# Fitting a nanobody to a cupin surface

This site on a Cupin 2 domain-containing protein from Alteromonadales poses a problem of mixed chemistry. Lysine and glutamate lie close together, while aromatic rings and a valine sit among polar side chains. A binder must cover the nonpolar surface without leaving charged groups cut off from both water and a partner.

All structures and binding outcomes here are computed, and none has been checked by experiment.

Target sequence: MKVNNLFNPLPTLGDDEHFQTLLKNENVHIERIVSLGHSTADGQWYDQVQDEWVVLLTGAATLAFAEGKTVDMKAGDHIHLPAGCKHKVASTTEKEHSVWLAVHFPPST

Starting nanobody: QVQLQESGGGLVQPGGSLRLSCAASGSVSSIVRMGWYRQPPGKQREWVATIWNDGDTYYADSVKGRFAISRDNAKNTVYLQMNDLKPEDTAVYYCNARYGGLESWGQGTQVTVSS

Co-folded model of the target and the binder:
């Protein structure tokens, strides 16, 4: 087995956030997401079939929801985004990398 | 942007077979996974099968051993081979792709299994 680190190496970032699958199977998808000042493009929304639990490990961000509400997140904050909850990244800080760990899993009902 | 087009649905008797196709176009190089969902009459959409860009495949328990997902990379097309079909497999089947944090859906194709 290999030990890896979410903060090293960080990817070279272009115009878009960087997504990396860390683990997947029939029950779960775990990915690292890295941003530096990125936001979701105007008019685009994440609208996902699975539930997501996501933690912001470093950096700072604001999430926006289709109903108009926003949520500010700082390092250590985490949130559950139910399947079908339209959301987007309204902003991420330009001062440091924002590193997210996202866990996708089937919706509970 | 990724666009998805399903085909291959139809009416089949129990025990029969169908093959669904999903052709992807647009920014296809960014797709990390494609899969199939289905919505039976009066029920919620449910996961059926997934194929990842590294070729790994996963199936819902209800279809294991009967359905097979595959991909033709040259055509950017994913297939769902459905064998030993049962009346409970009746549903609208939707193709889904994930790319760059976003998801796209096809329009759906009807599969009806009845005597």
């Amino acid at each position: 087995m290999k030990v890896n680190n979410l903060f090293n190496p960080l990817p070279t970032l272009g115009d878009d956030e960087h997504f990396q699958t860390l683990l997947k199977n029939e029950n779960v998808h775990i990915e690292r997401i890295v941003s530096l000042g990125h936001s979701t493009a105007d008019g685009q929304w994440y609208d996902q079939v699975q539930d997501e639990w996501v933690v912001l490990l470093t950096g700072a961000a604001t999430l926006a929801f289709a109903e108009g509400k926003t949520v500010d997140m700082k390092a250590g904050d985490h949130i559950h985004l139910p399947a079908g909850c339209k959301h987007k990244v309204a902003s991420t800080t330009e001062k440091e990398h924002s590193v997210w760990l996202a866990v996708h899993f089937p919706p509970s009902t | 942007q990724v666009q998805l087009q399903e085909s291959g649905g139809g009416l089949v008797q129990p025990g029969g077979s169908l093959r669904l196709s999903c052709a992807a176009s647009g920014s296809v190089s960014s797709i990390v996974r494609m899969g199939w969902y289905r919505q039976p009459p009066g029920k919620q959409r449910e996961w059926v099968a997934t194929i990842w860009n590294d070729g790994d495949t996963y199936y819902a328990d209800s279809v294991k051993g009967r359905f097979a997902i595959s991909r033709d990379n040259a055509k950017n097309t994913v297939y769902l081979q459905m064998n030993d079909l049962k009346p409970e497999d009746t549903a609208v089947y939707y193709c889904n792709a994930r790319y760059g944090g976003l998801e796209s859906w096809g329009q759906g194709t009807q599969v009806t299994v009845s005597s």

Numbering runs sequentially along each chain, not by an antibody scheme.

At the start, the nanobody's second binding loop, CDR2, forms salt bridges from Asp54 and Asp56 to target Lys24, with Trp52 and Tyr58 packed nearby. In CDR3, Arg98 pairs with target Glu31. Framework residues Tyr37 and Trp105 cover target Val49, and Trp47 meets target Glu26. Each step edits the running best, initially this design, and is compared with it.

## CDR3 and its surroundings

Step 1. What is the verdict on G101I with E103M: a help, a hindrance, or neither for binding?

Prediction: A large hindrance. In CDR3, Gly101 grazes target Phe19, Tyr46 and Gln48, and Glu103 rests against Gln48. The variant cannot be placed reliably on the target. A branched isoleucine may not fit where glycine sits, though losing the glutamate could also matter.

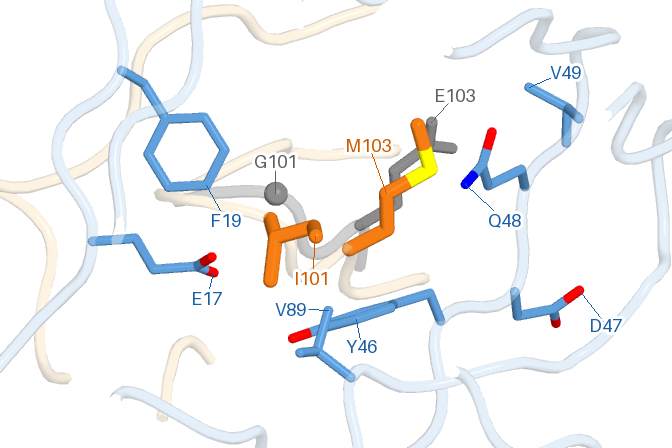
G101I and E103M near target Phe19, Tyr46 and Gln48, with old side chains in gray, new ones in orange and target residues in blue. In every panel, a dashed line is a polar contact in that particular model; the text counts only contacts that most of the models share.

Step 2. Does the variant with G100L and G101F bind more tightly than the running best?

Prediction: No, far less tightly. Both CDR3 glycines lightly brush target Phe19 and Tyr46, and no dependable binding arrangement emerges once they are replaced. Hydrophobic side chains often suit aromatic neighbours, but this loop may need glycine's small size or backbone freedom.

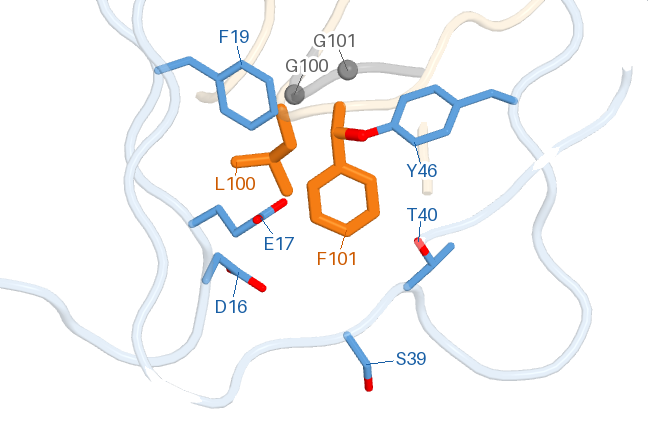
G100L and G101F beside target Phe19 and Tyr46.

Step 3. What do D56E and L102M do to affinity for the target?

Prediction: They leave it about the same. Glu56 in CDR2 keeps the salt bridge to target Lys24 but loses aspartate's packing against it. Met102 in CDR3 touches target Tyr46, as leucine does, and also reaches Gln44. The changes may offset each other, or both may be minor. The starting design remains the running best.

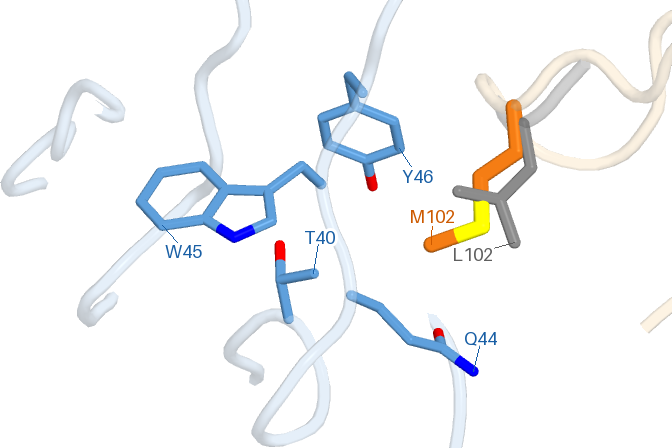
L102M with target Gln44, Trp45 and Tyr46.

Step 4. Is Y99R a help, a hindrance, or neither?

Prediction: A help. Neither tyrosine nor arginine at this CDR3 position makes lasting contact with the target. Elsewhere, binder Tyr58 gains packing against target Lys24 and a hydrogen bond to its backbone. The benefit may be indirect, since local contacts do not explain it. Y99R is carried forward.

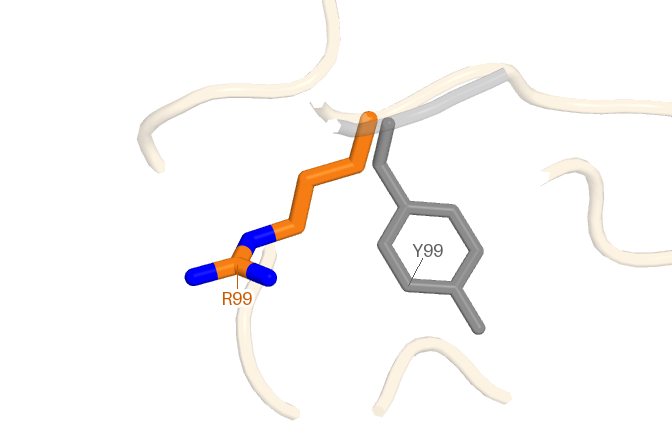
Y99R, with no target residue close enough to be drawn.

## Around target Lys24 and His29

Step 5. Do R33Y and W52F make the nanobody bind more tightly?

Prediction: No, much less tightly. In CDR1, Arg33 has no stable target partner, whereas Tyr33 lies against target His29. In CDR2, Phe52 meets target Lys24 and His29 just as tryptophan does. These contacts do not account for so large a drop, and the pair is set aside.

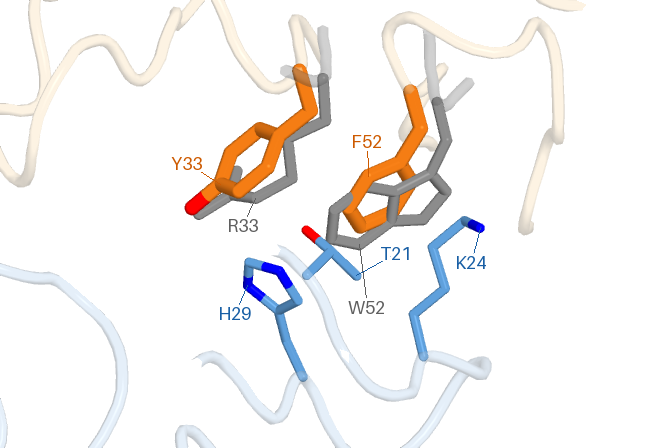
R33Y and W52F near target Thr21, Lys24 and His29.

Step 6. What happens to affinity with R33Y, Y58F and L102F together?

Prediction: It rises. Tyr33 just reaches target His29, where arginine has no steady contact. Phe58 in CDR2 gives up tyrosine's hydrogen bond to the target Lys24 backbone but still lies along Lys24, Asn25 and Glu26. Phe102 adds target Gln44 to leucine's contact with Tyr46, and binder Arg98 gains a hydrogen bond to target His29.

A broad ring at 102 plausibly suits that target loop, but no single edit can take the credit. All three join the running best.

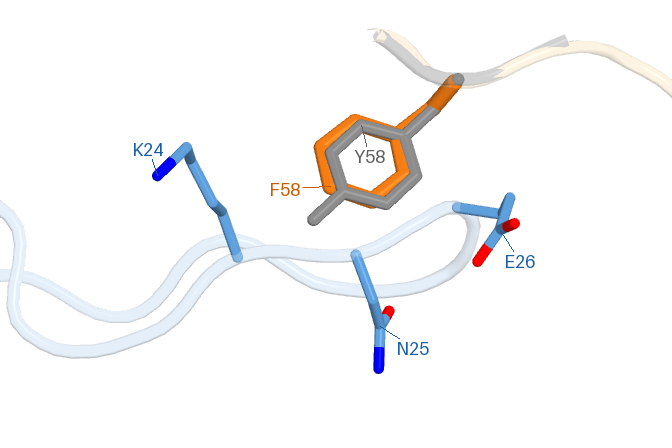
Y58F against target Lys24, Asn25 and Glu26.

Step 7. How should V28T with W52F be judged: help, hindrance, or neither?

Prediction: A hindrance. CDR1 position 28 has no settled target contact as valine or threonine, and Phe52 retains tryptophan's partners, target Lys24 and His29. Binder Tyr33 now packs against His29, while binder Arg98 loses its hydrogen bond to it, a rearrangement that may be unfavorable here.

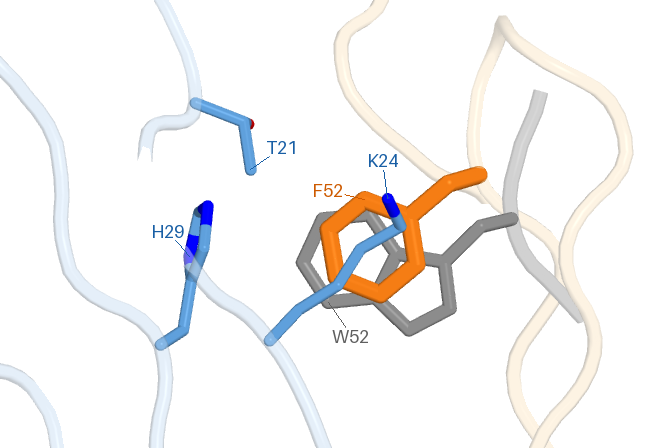
W52F beside target Thr21, Lys24 and His29.

Step 8. Does the variant with W52F alone bind more tightly than the running best?

Prediction: No, less tightly. The ring still meets target Lys24 and His29, and His29 again gains binder Tyr33 packing while losing the bond from binder Arg98. W52F is therefore enough to produce the previous setback without V28T. In this setting the larger tryptophan seems to support its neighbours better, and it stays.

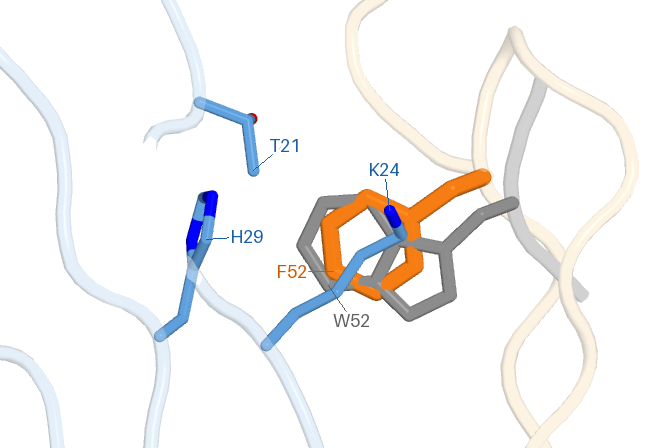
W52F with target Lys24 and His29, and Thr21 nearby.

Step 9. What does pairing D56E with G100D do to affinity?

Prediction: Reduces it. Glu56 preserves both the packing and the salt bridge with target Lys24. Asp100 skims target Phe19 and Tyr46, where glycine skims only Phe19, and binder Arg98 loses its bond to target His29. Since D56E is part of a neutral pair in step 3, the charge beside aromatic rings is the likelier cause, though it is not tested alone.

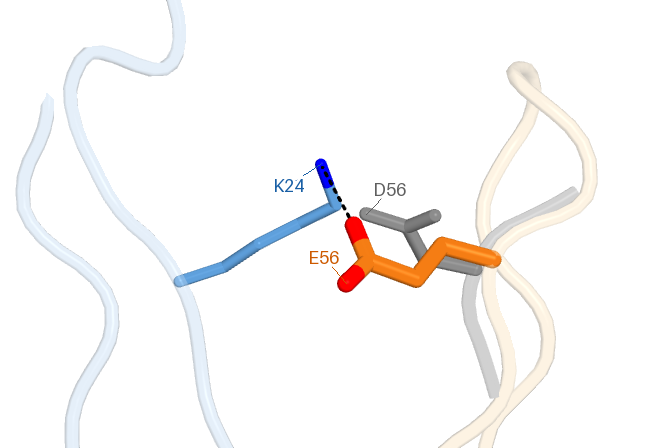
D56E next to target Lys24.

Step 10. Are Y33G, D56A and Y59F together a help, a hindrance, or neither?

Prediction: A severe hindrance. Beforehand, binder Asp56 pairs with target Lys24, while Tyr33 and CDR2's Tyr59 make glancing contact with target His29 and Glu26, respectively. Afterwards, the model finds no trustworthy placement. Removing a salt bridge is a plausible cause, but the lost ring and hydroxyl may contribute.

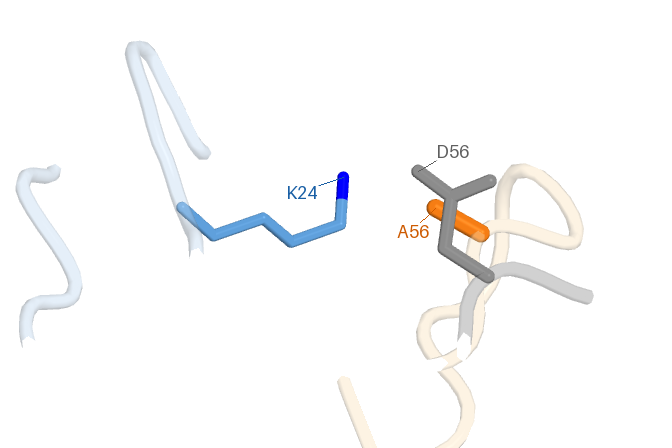
D56A next to target Lys24.

Step 11. Is binding tighter with F58Y and G100R?

Prediction: No, it is far weaker. Tyr58 covers target Lys24, Asn25 and Glu26 as phenylalanine does, without recovering its earlier hydrogen bond. Arg100 exchanges glycine's faint touch on target Phe19 for packing and a salt bridge with target Asp16. Binder Arg98 switches its hydrogen bond from target His29 to His104. Accommodating arginine may disturb CDR3, and a new salt bridge evidently does not guarantee a better prediction.

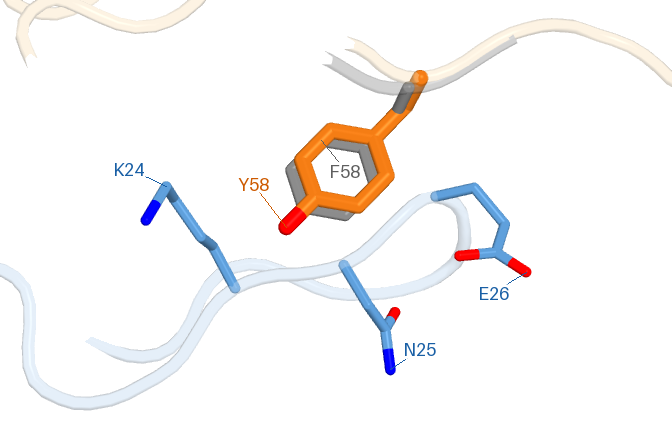
F58Y alongside target Lys24, Asn25 and Glu26.

Step 12. How does affinity respond to G100F with E103M?

Prediction: It falls sharply. Binder Gly100 and Glu103 only brush target Phe19 and Val49, respectively, yet replacing them leaves the complex uncertain. This fits a shortage of room at position 100, although E103M, also present in step 1, could share the blame.

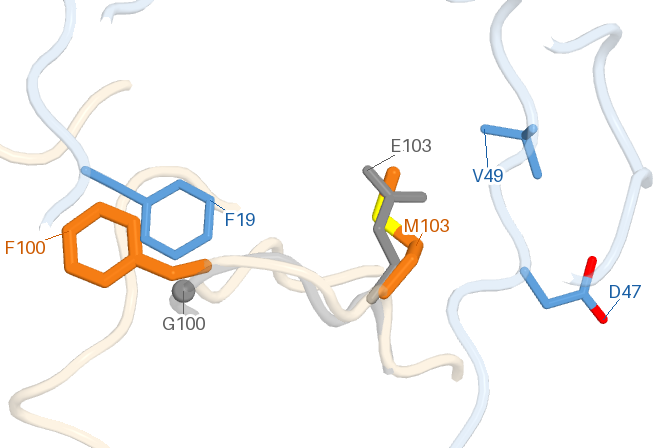
G100F and E103M laid onto the earlier design's pose, near target Phe19, Asp47 and Val49.

Step 13. What is the verdict on D56W: help, hindrance, or neither?

Prediction: A major hindrance. Binder Asp56 lies against target Lys24 and balances its charge, whereas the tryptophan variant has no convincing docked position. This lone edit shows that the position is sensitive, probably through lost charge, added bulk or both. The design from step 6 remains the running best.

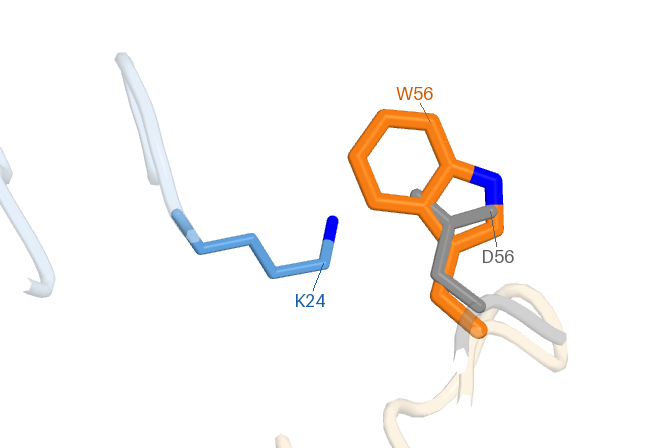
D56W next to target Lys24.

## The loops facing target Phe19 and Thr21

Step 14. Does the variant with V32I and N53D hold the target more tightly?

Prediction: Yes, more tightly. In CDR1, Val32 grazes target Thr21, and the longer isoleucine grazes His29 as well. CDR2 position 53 makes no persistent target contact in either form. Better filling, or extra negative charge in the loop facing target Lys24, might help, but the contacts say little. Both edits are kept.

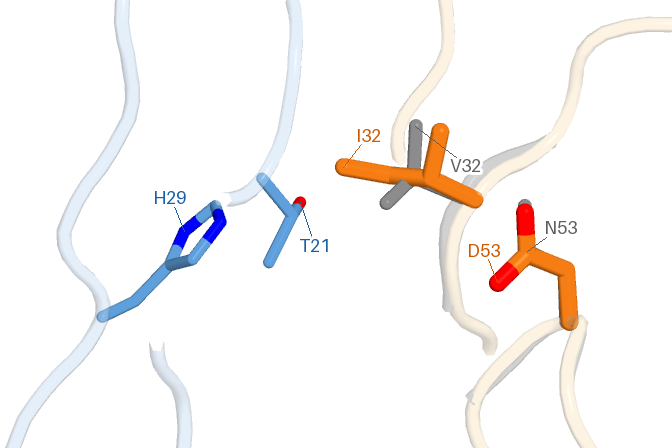
V32I and N53D with target Thr21 and His29.

Step 15. What do S30G and W52F do to affinity?

Prediction: They raise it. CDR1 position 30 has no steady target partner before or after, and Phe52 maintains the packing on target Lys24 and His29. Binder Ile32 now settles against target Phe19 and Tyr33 against His29, although binder Arg98 loses its hydrogen bond to His29.

Because W52F alone is unfavorable in step 8, context appears to matter. Gly30, perhaps with Ile32 and Asp53, may let the loops adjust to the smaller ring, or may simply outweigh its cost. Both edits are carried forward.

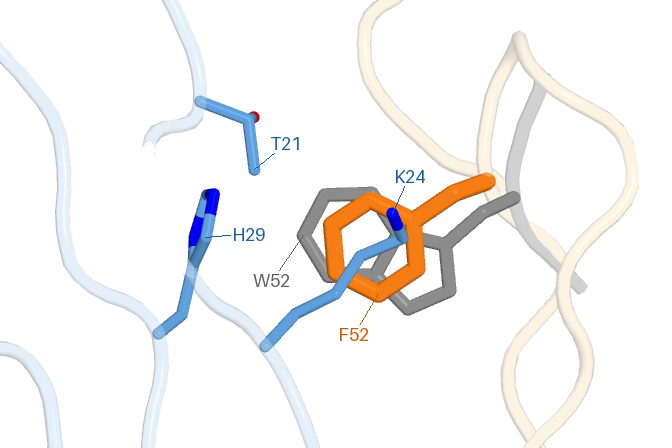
W52F among target Thr21, Lys24 and His29.

Step 16. Is D56V with G101M a help, a hindrance, or neither?

Prediction: A large hindrance. Valine cannot form Asp56's salt bridge to target Lys24, and methionine adds bulk where Gly101 skirts target Phe19, Tyr46 and Gln48. No reliable complex results. Either edit could be responsible, and neither is kept.

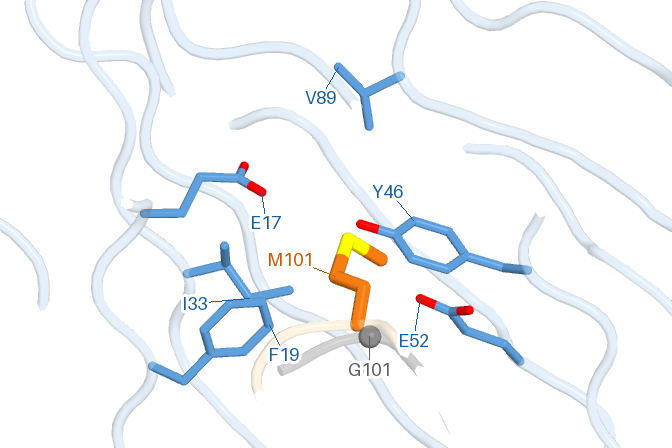
G101M near target Phe19, Ile33, Tyr46 and Val89.

## The whole interface

The best design overall comes from step 15 and carries S30G, V32I, R33Y, W52F, N53D, Y58F, Y99R and L102F. Its interface is modelled with confidence, and its predicted binding is far better than that of the start.

Final nanobody: QVQLQESGGGLVQPGGSLRLSCAASGSVSGIIYMGWYRQPPGKQREWVATIFDDGDTFYADSVKGRFAISRDNAKNTVYLQMNDLKPEDTAVYYCNARRGGFESWGQGTQVTVSS

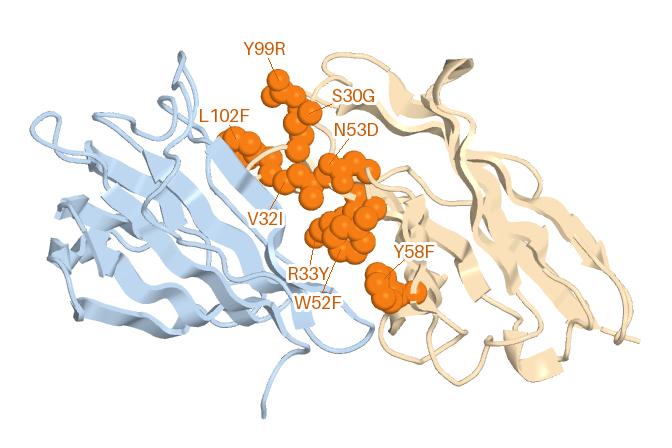
The final complex, with the target in pale blue, the binder in pale orange and side chains that differ from the start as orange spheres.

The predictions favor a binder that answers the target's charges: Asp54 and Asp56 for target Lys24, Lys64 for target Glu26, and Arg98 for target Glu31. Glutamate appears tolerable at binder position 56, but every variant without an acid there fares far worse.

Around those pairs, they favor aromatic and hydrophobic packing. Binder Tyr33, Trp47, Phe52 and Phe58 cover the target stretch from Lys24 to His29, with the choice of ring at 52 apparently depending on its surroundings. Binder Ile32 meets target Phe19, Phe102 lies along target Gln44, Trp45 and Tyr46, and Tyr37 and Trp105 cover target Val49.

The predictions also favor keeping binder Gly100 and Gly101. Every replacement, always made alongside another edit, comes with weaker predicted binding. The changes to avoid are added bulk at either glycine, a charge at 100, and loss of the acid at 56.